Nanobody variants against a bacterial DUF4258 domain-containing protein

A lysine on a helix of the target, a bacterial DUF4258 domain-containing protein, lay among polar and nonpolar side chains of the starting nanobody. Nearby, the site offered hydrophobic helical surface, a glycine-containing loop and a strand ending in an acidic loop. All structures and outcomes here were computed, so each change in binding is a prediction rather than a measurement.

Target: MAKKKEYFLTEHAKEEAIRRGIPLKLIDEVIQSPEQIVSTYSNRKIYQSRIEFDDKLYLVRIIVEETSPLTVITVYRTSNIKKYWSDEA

Starting nanobody: QVQLQESGGGLVQAGGSLRLSCAASGSTVSDLEVGWYRQAPGKQRELVAVIMSSSTYYADSVKGRFTISRDNAKNTVYLQMDSLRPEDTAVYYCNAIDFGSGLREYWGQGTQVTVSS

The predicted pose of the binder on its target:
Amino acid sequence: MAKKKEYFLTEHAKEEAIRRGIPLKLIDEVIQSPEQIVSTYSNRKIYQSRIEFDDKLYLVRIIVEETSPLTVITVYRTSNIKKYWSDEA
Amino acid sequence: QVQLQESGGGLVQAGGSLRLSCAASGSTVSDLEVGWYRQAPGKQRELVAVIMSSSTYYADSVKGRFTISRDNAKNTVYLQMDSLRPEDTAVYYCNAIDFGSGLREYWGQGTQVTVSS
């Protein structure tokens, strides 16, 4: 039903994914089916989902410019989910 | 350049076990992000499990039943599937991303897993 989103990773985003140990397959999962999309004060959006790695829950956050195709600017994960989880779903 | 050969699929009764293997050639498996996808007839392909360095991820539907592992000496990734259910019936695909090749993606040909009641 839902169409697959097309996106590119910048070289910085690729380097951050590797450095931070965030599988690219999981980045794809979050882009295709984010639990939340949070707006920022800039023209960037944050696609984010709660994902369990090695029996610990993290929030994976993907900073995106909504170009066509989407541009992934950077990625990271944090265990401080409460700080970043939006109450406005 | 990277080639992936899956094996270990077959027919098994519910509650049984299978171990899938994904043997890599053309690159060292420790330099790859390797995962398993599955696709049942009429359904979209779904991610099952991923191994990258020492980190692992499992889809909710398989947590506690499936284990992904890597044997660097054999250059092979395994998916141990326990407590199998009929809904695990699918073609299972190994997928690798090679960090050394600008993130080129490689797919195996797939191996059928059929779980009967």

Residues are numbered sequentially along each chain, not by an antibody scheme. Every substitution was made in the nanobody, and each variant was built on and compared with the best design so far, called the reference.

1. Ser55 to Asp, in CDR2, was predicted to weaken binding sharply. The serine had hydrogen-bonded to target Asp54, and the variant had no reliable pose. A carboxylate there would face another negative charge, so repulsion was a plausible cause.

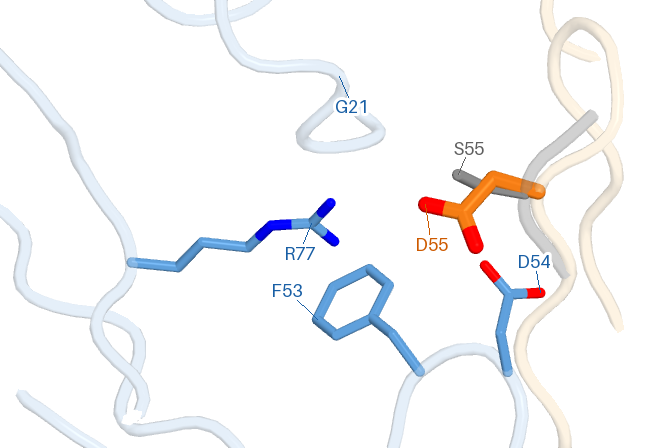
Ser55 to Asp overlaid on the reference pose near target Asp54 and Arg77, with the old side chain gray, the new one orange and target residues blue. In every panel, a dashed line is a polar contact in that particular model; the discussion ignores those that don't recur across predictions.

2. Glu33 to Gln, in CDR1, underperformed badly in silico. The glutamate had lain against target Pro23 and Leu24, hydrogen-bonded to the backbone of Leu24 and Lys25, and formed a salt bridge with Lys25, the helical lysine. Glutamine is similar in size but neutral, so the failure to dock convincingly suggested that the carboxylate mattered.

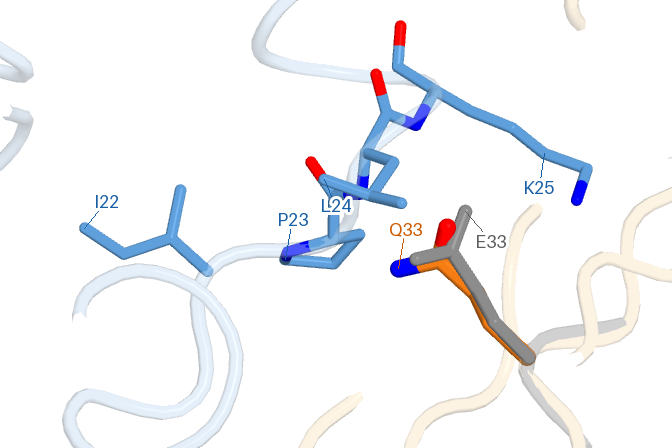
Glu33 to Gln overlaid on the reference pose near target Pro23, Leu24 and Lys25.

3. Gly35 to Trp in CDR1, with Met52 to Ser in CDR2, gave much weaker predicted binding. The glycine had only grazed target Lys25, while the methionine had covered target Gly21 and Pro23. No dependable pose emerged, and either crowding by tryptophan or lost hydrophobic cover could have been responsible.

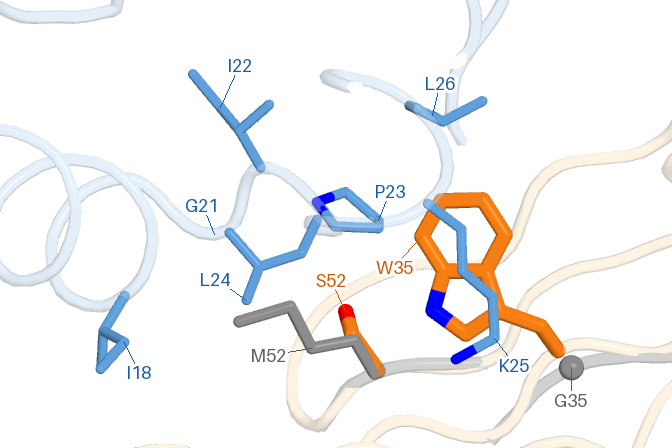
Gly35 to Trp and Met52 to Ser overlaid on the reference pose near target Gly21, Pro23 and Lys25.

4. Val34 to Arg in CDR1, with Ile97 to Leu in CDR3, fell far behind the reference in silico. The valine had hardly reached target Lys25, and the isoleucine had rested on target Leu24. The new pose was uncertain, leaving the added charge and the altered branching as inseparable suspects.

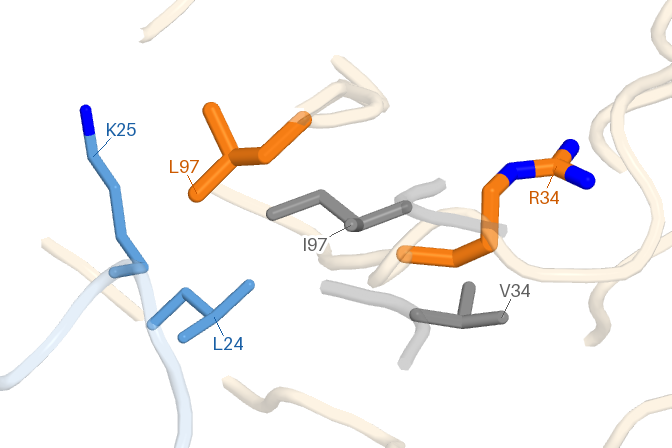
Val34 to Arg and Ile97 to Leu beside target Leu24 and Lys25.

5. Thr56 to Val and Tyr57 to Ile, both in CDR2, were predicted to weaken binding. The threonine had hydrogen-bonded to target Asp54 through both backbone and side chain, and the tyrosine had leaned on target Leu26 and Ile51. Both hydroxyls and the ring were removed together, and no trustworthy pose showed which loss counted.

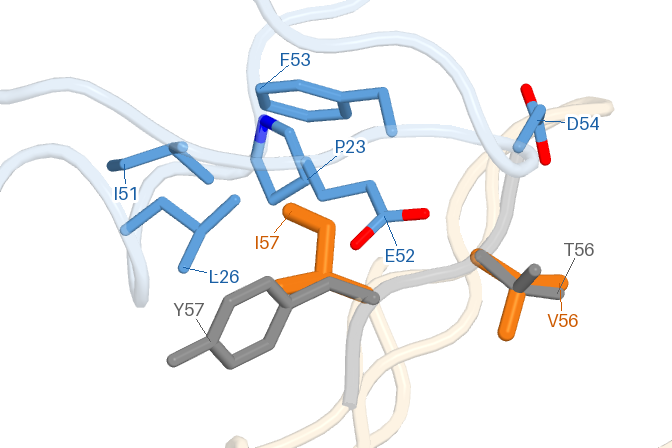
Thr56 to Val and Tyr57 to Ile overlaid on the reference pose near target Leu26, Ile51 and Asp54.

6. Val34 to Ile with Met52 to Phe underperformed by a wide margin in silico. Both enlarged a hydrophobic side chain, one at the fringe of target Lys25 and the other over target Gly21 and Pro23. Without a credible pose, the contacts could not explain the loss.

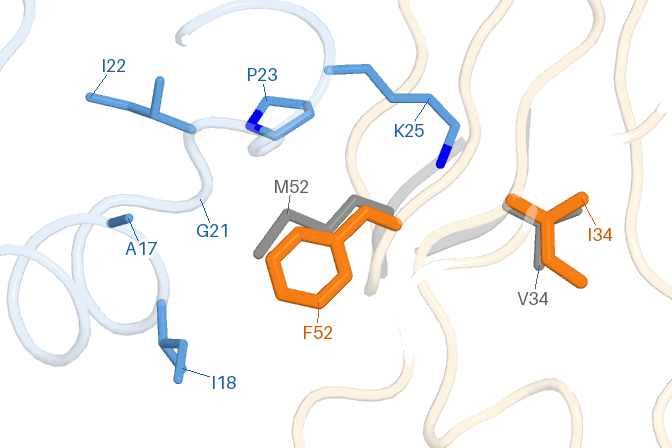
Val34 to Ile and Met52 to Phe beside target Gly21, Pro23 and Lys25.

7. For Ser55 to Thr, with Ala96 to Asn in CDR3, the prediction was weaker binding. Threonine retained a hydroxyl like the one that had bonded to target Asp54 but added a branch, while asparagine enlarged a residue that had just brushed target Lys25. The pose was unreliable, and neither substitution could be singled out.

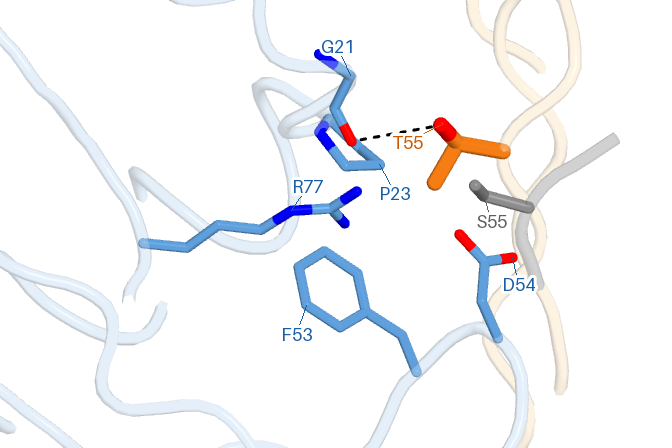
Ser55 to Thr beside target Gly21, Asp54 and Arg77.

8. Ser55 to Glu with Tyr57 to Phe was predicted to weaken binding greatly. The model found no settled pose. An acid again replaced the serine that had bonded to target Asp54, consistent with repulsion, although the ring against target Leu26 and Ile51 had also lost its hydroxyl.

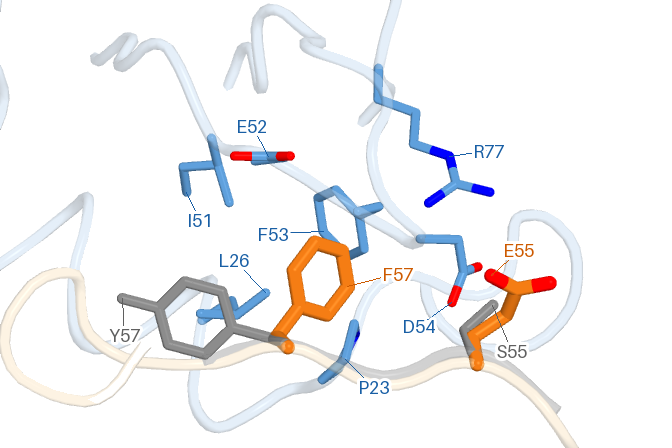
Ser55 to Glu and Tyr57 to Phe overlaid on the reference pose near target Leu26, Ile51 and Asp54.

9. Val50 to Gln in CDR2, with Asn95 to Glu in CDR3, underperformed severely in silico. The valine had touched target Pro23 and Lys25, and the asparagine had hydrogen-bonded to that lysine. An acid might have suited Lys25, but the variant could not be placed with confidence, perhaps because the longer polar side chains fitted poorly.

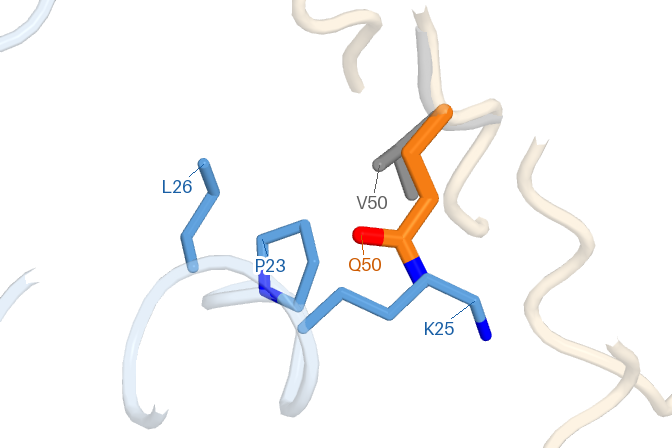
Val50 to Gln overlaid on the reference pose near target Pro23, Lys25 and Leu26.

10. Asn95 to Val and Phe99 to Leu, both in CDR3, left predicted binding about unchanged. Leucine took over the contact with target Ile18, while valine gave up the hydrogen bond to target Lys25. That lysine traded its salt bridge with nanobody Glu33 for one with Glu105, possibly compensating. The starting design remained the reference.

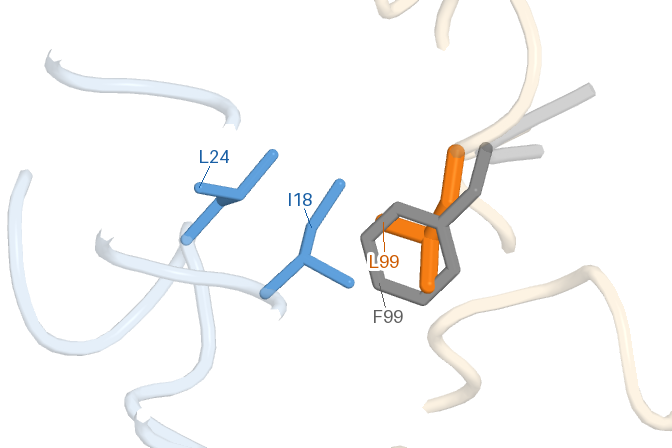
Phe99 to Leu beside target Ile18 and Leu24.

11. Tyr57 to His was predicted to strengthen binding. Histidine preserved the contacts with target Leu26 and Ile51, reached Phe53 and hydrogen-bonded to the backbone of Glu52, so a smaller ring with polar nitrogens apparently suited this strand. Nanobody Met52 and Ser53 also engaged target Ile18, although Glu33 lost its salt bridge to target Lys25. This variant became the reference.

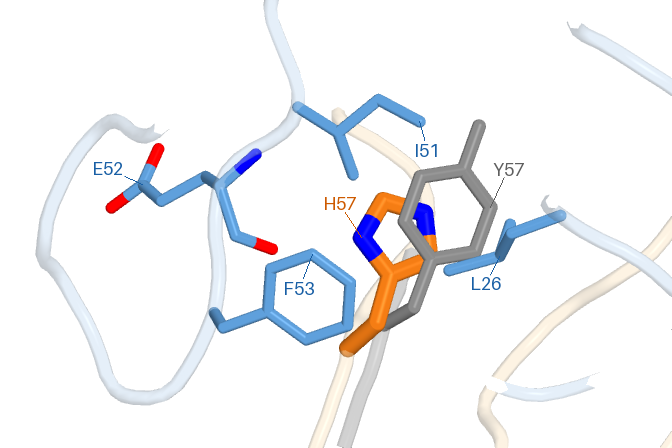
Tyr57 to His beside target Leu26, Ile51, Glu52 and Phe53.

12. Gly100 to Asn with Ser101 to Asn, in CDR3, far outperformed the reference in silico. Neither original residue had made steady contact, and afterward Asn100 merely skimmed target Ile18 while Asn101 still had no lasting partner. The contacts did not explain the gain, though an effect on loop shape was conceivable. Both were carried forward.

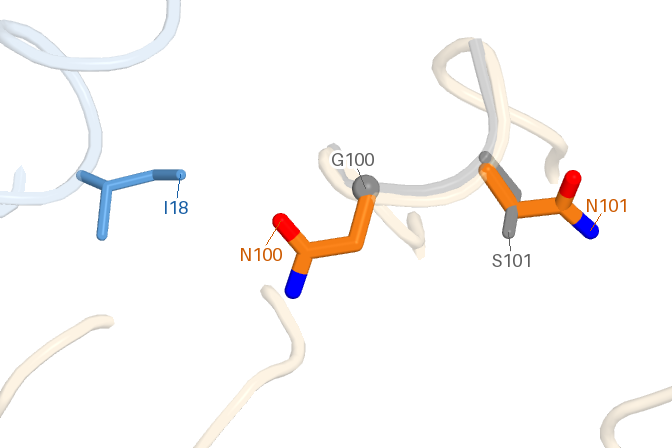
Gly100 to Asn and Ser101 to Asn near target Ile18.

13. Asp31 to Ile in CDR1, with Met52 to Leu, strengthened predicted binding. Position 31 made no steady contact before or after. Leucine kept target Gly21 and Pro23 and exchanged Ile18 for Ile22, while nanobody His57 slipped off target Ile51. A branched hydrophobe may have fitted the loop better, but the credit belonged to the pair, and both entered the reference.

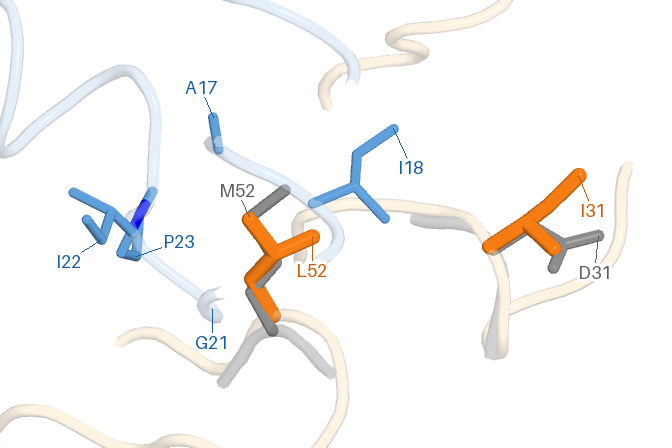
Asp31 to Ile and Met52 to Leu, with target Ile18, Gly21, Ile22 and Pro23.

14. Leu52 to Ala with Phe99 to Gln was predicted to weaken binding drastically. Alanine scarcely reached target Pro23, and glutamine only grazed target Ile18, where phenylalanine had by now spanned Lys14, Ala17, Ile18 and Leu24. Lost hydrophobic cover was the likely cause, and the return of the salt bridge from nanobody Glu33 to target Lys25 did not offset it.

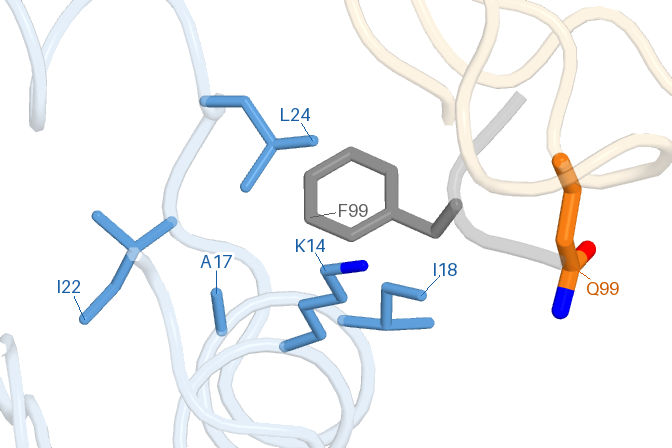
Phe99 to Gln beside target Lys14, Ala17, Ile18 and Leu24.

15. Leu52 to Phe with Ser54 to Gly, both in CDR2, performed on a par with the reference in silico. The ring held target Gly21, Ile22 and Pro23 and added Ile18, while glycine, like serine, had little contact with target Asp54. Phenylalanine could therefore be accommodated in this setting, but the pair was not kept.

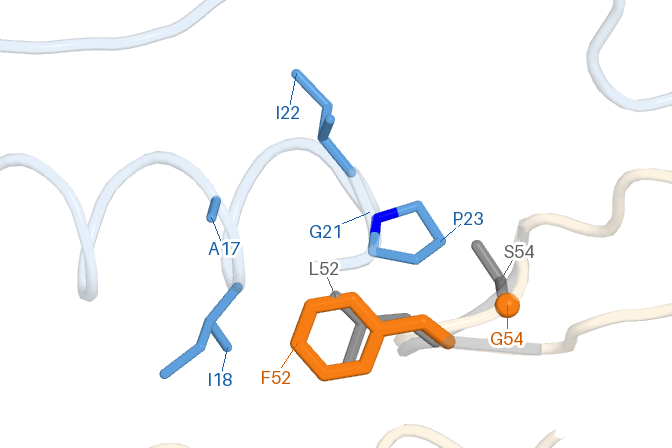
Leu52 to Phe and Ser54 to Gly, with target Ile18, Gly21, Ile22 and Pro23.

16. Ser55 to Pro with Ile97 to Phe brought a steep drop in predicted binding. In the reference, the serine had met target Gly21 and hydrogen-bonded to Arg77. The nanobody now sat differently, with proline against target Glu15, Ile18 and Arg19, and phenylalanine reaching target Asp28 as well as Leu24 and Lys25. Either a stiffened loop or added bulk could have displaced it.

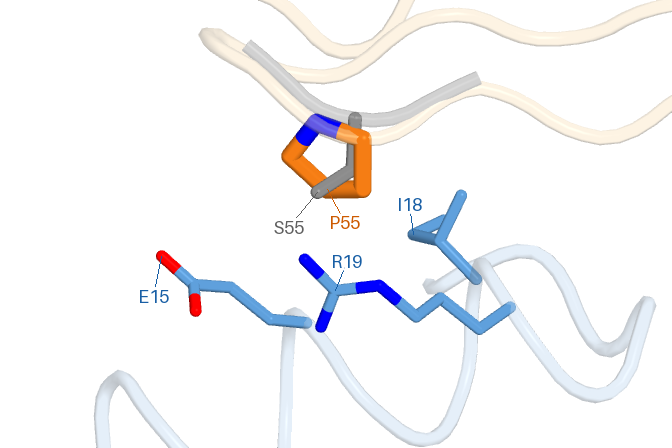
Ser55 to Pro beside target Glu15, Ile18 and Arg19, with the reference nanobody overlaid on the new pose.

17. Ile97 to Ala underperformed heavily in silico. Isoleucine had pressed against target Leu24 and Lys25, whereas alanine made no steady contact. Made alone, this substitution pointed to a need for enough nonpolar bulk to reach the helix.

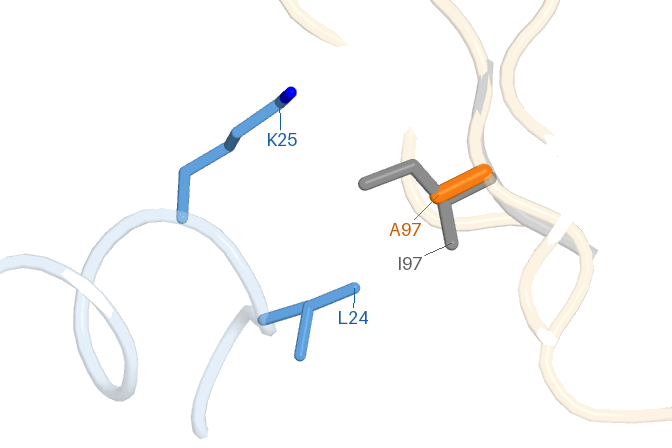
Ile97 to Ala beside target Leu24 and Lys25.

18. Thr56 to Ile, with Leu103 to Ile in CDR3, made essentially no difference to predicted binding. Position 56 lost its side-chain hydrogen bond to target Asp54 but kept those from its backbone, suggesting that the hydroxyl was dispensable here. Ile103 met target Lys14 and Leu24 as leucine had. The reference stood.

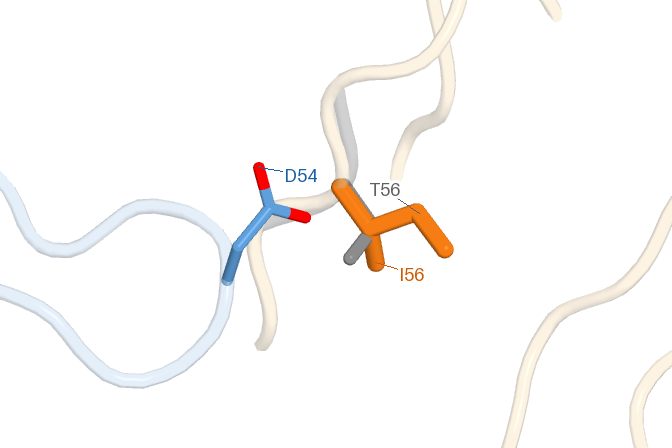
Thr56 to Ile beside target Asp54.

19. Ser55 to Tyr with Leu103 to Tyr was predicted to weaken binding markedly. Large rings replaced the serine beside target Gly21 and Arg77 and the leucine on target Lys14 and Leu24. No convincing pose remained, and crowding at either position was possible.

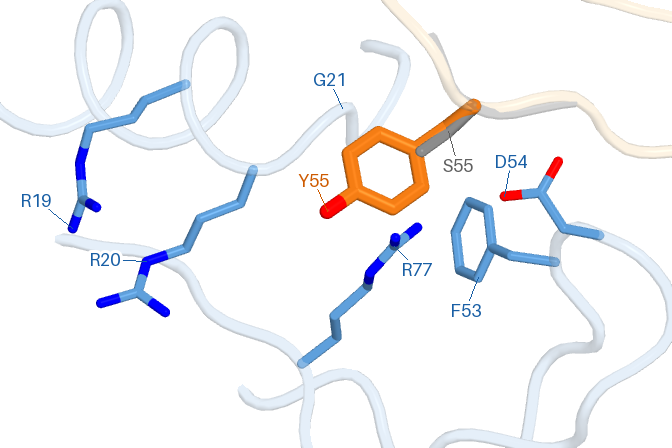
Ser55 to Tyr overlaid on the reference pose near target Gly21, Asp54 and Arg77.

The best design overall was variant 13, which carried Asp31 to Ile, Met52 to Leu, Tyr57 to His, Gly100 to Asn and Ser101 to Asn. It far outperformed the starting nanobody in silico, and its interface was modelled with confidence.

Final nanobody: QVQLQESGGGLVQAGGSLRLSCAASGSTVSILEVGWYRQAPGKQRELVAVILSSSTHYADSVKGRFTISRDNAKNTVYLQMDSLRPEDTAVYYCNAIDFNNGLREYWGQGTQVTVSS

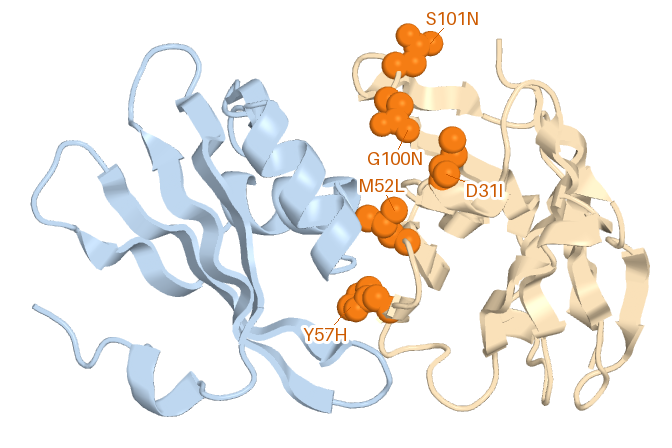
The final complex, with the target pale blue, the nanobody pale orange and side chains that differ from the start as orange spheres.

The predictions favored hydrophobic cover from the nanobody: leucine or phenylalanine at 52 over target Gly21 to Pro23, isoleucine at 97 on target Leu24 and Lys25, phenylalanine or possibly leucine at 99 on target Ile18, and leucine or isoleucine at 103 beside target Lys14. They also favored the asparagine pair at 100 and 101, for reasons the contacts left open.

Among the nanobody's polar residues, they favored Glu33 against the backbone of target Leu24 and Lys25, with Glu105 supplying the final salt bridge to that lysine. In CDR2 they favored a small serine at 55, backbone hydrogen bonds from 56 to target Asp54, and histidine at 57 against the backbone of target Glu52.

The clearest things to avoid, by these predictions, were an acid at 55, neutralizing Glu33 and trimming Ile97 to alanine. Variants that shrank position 52 to serine or alanine, or altered position 34, also underperformed, though always alongside another substitution.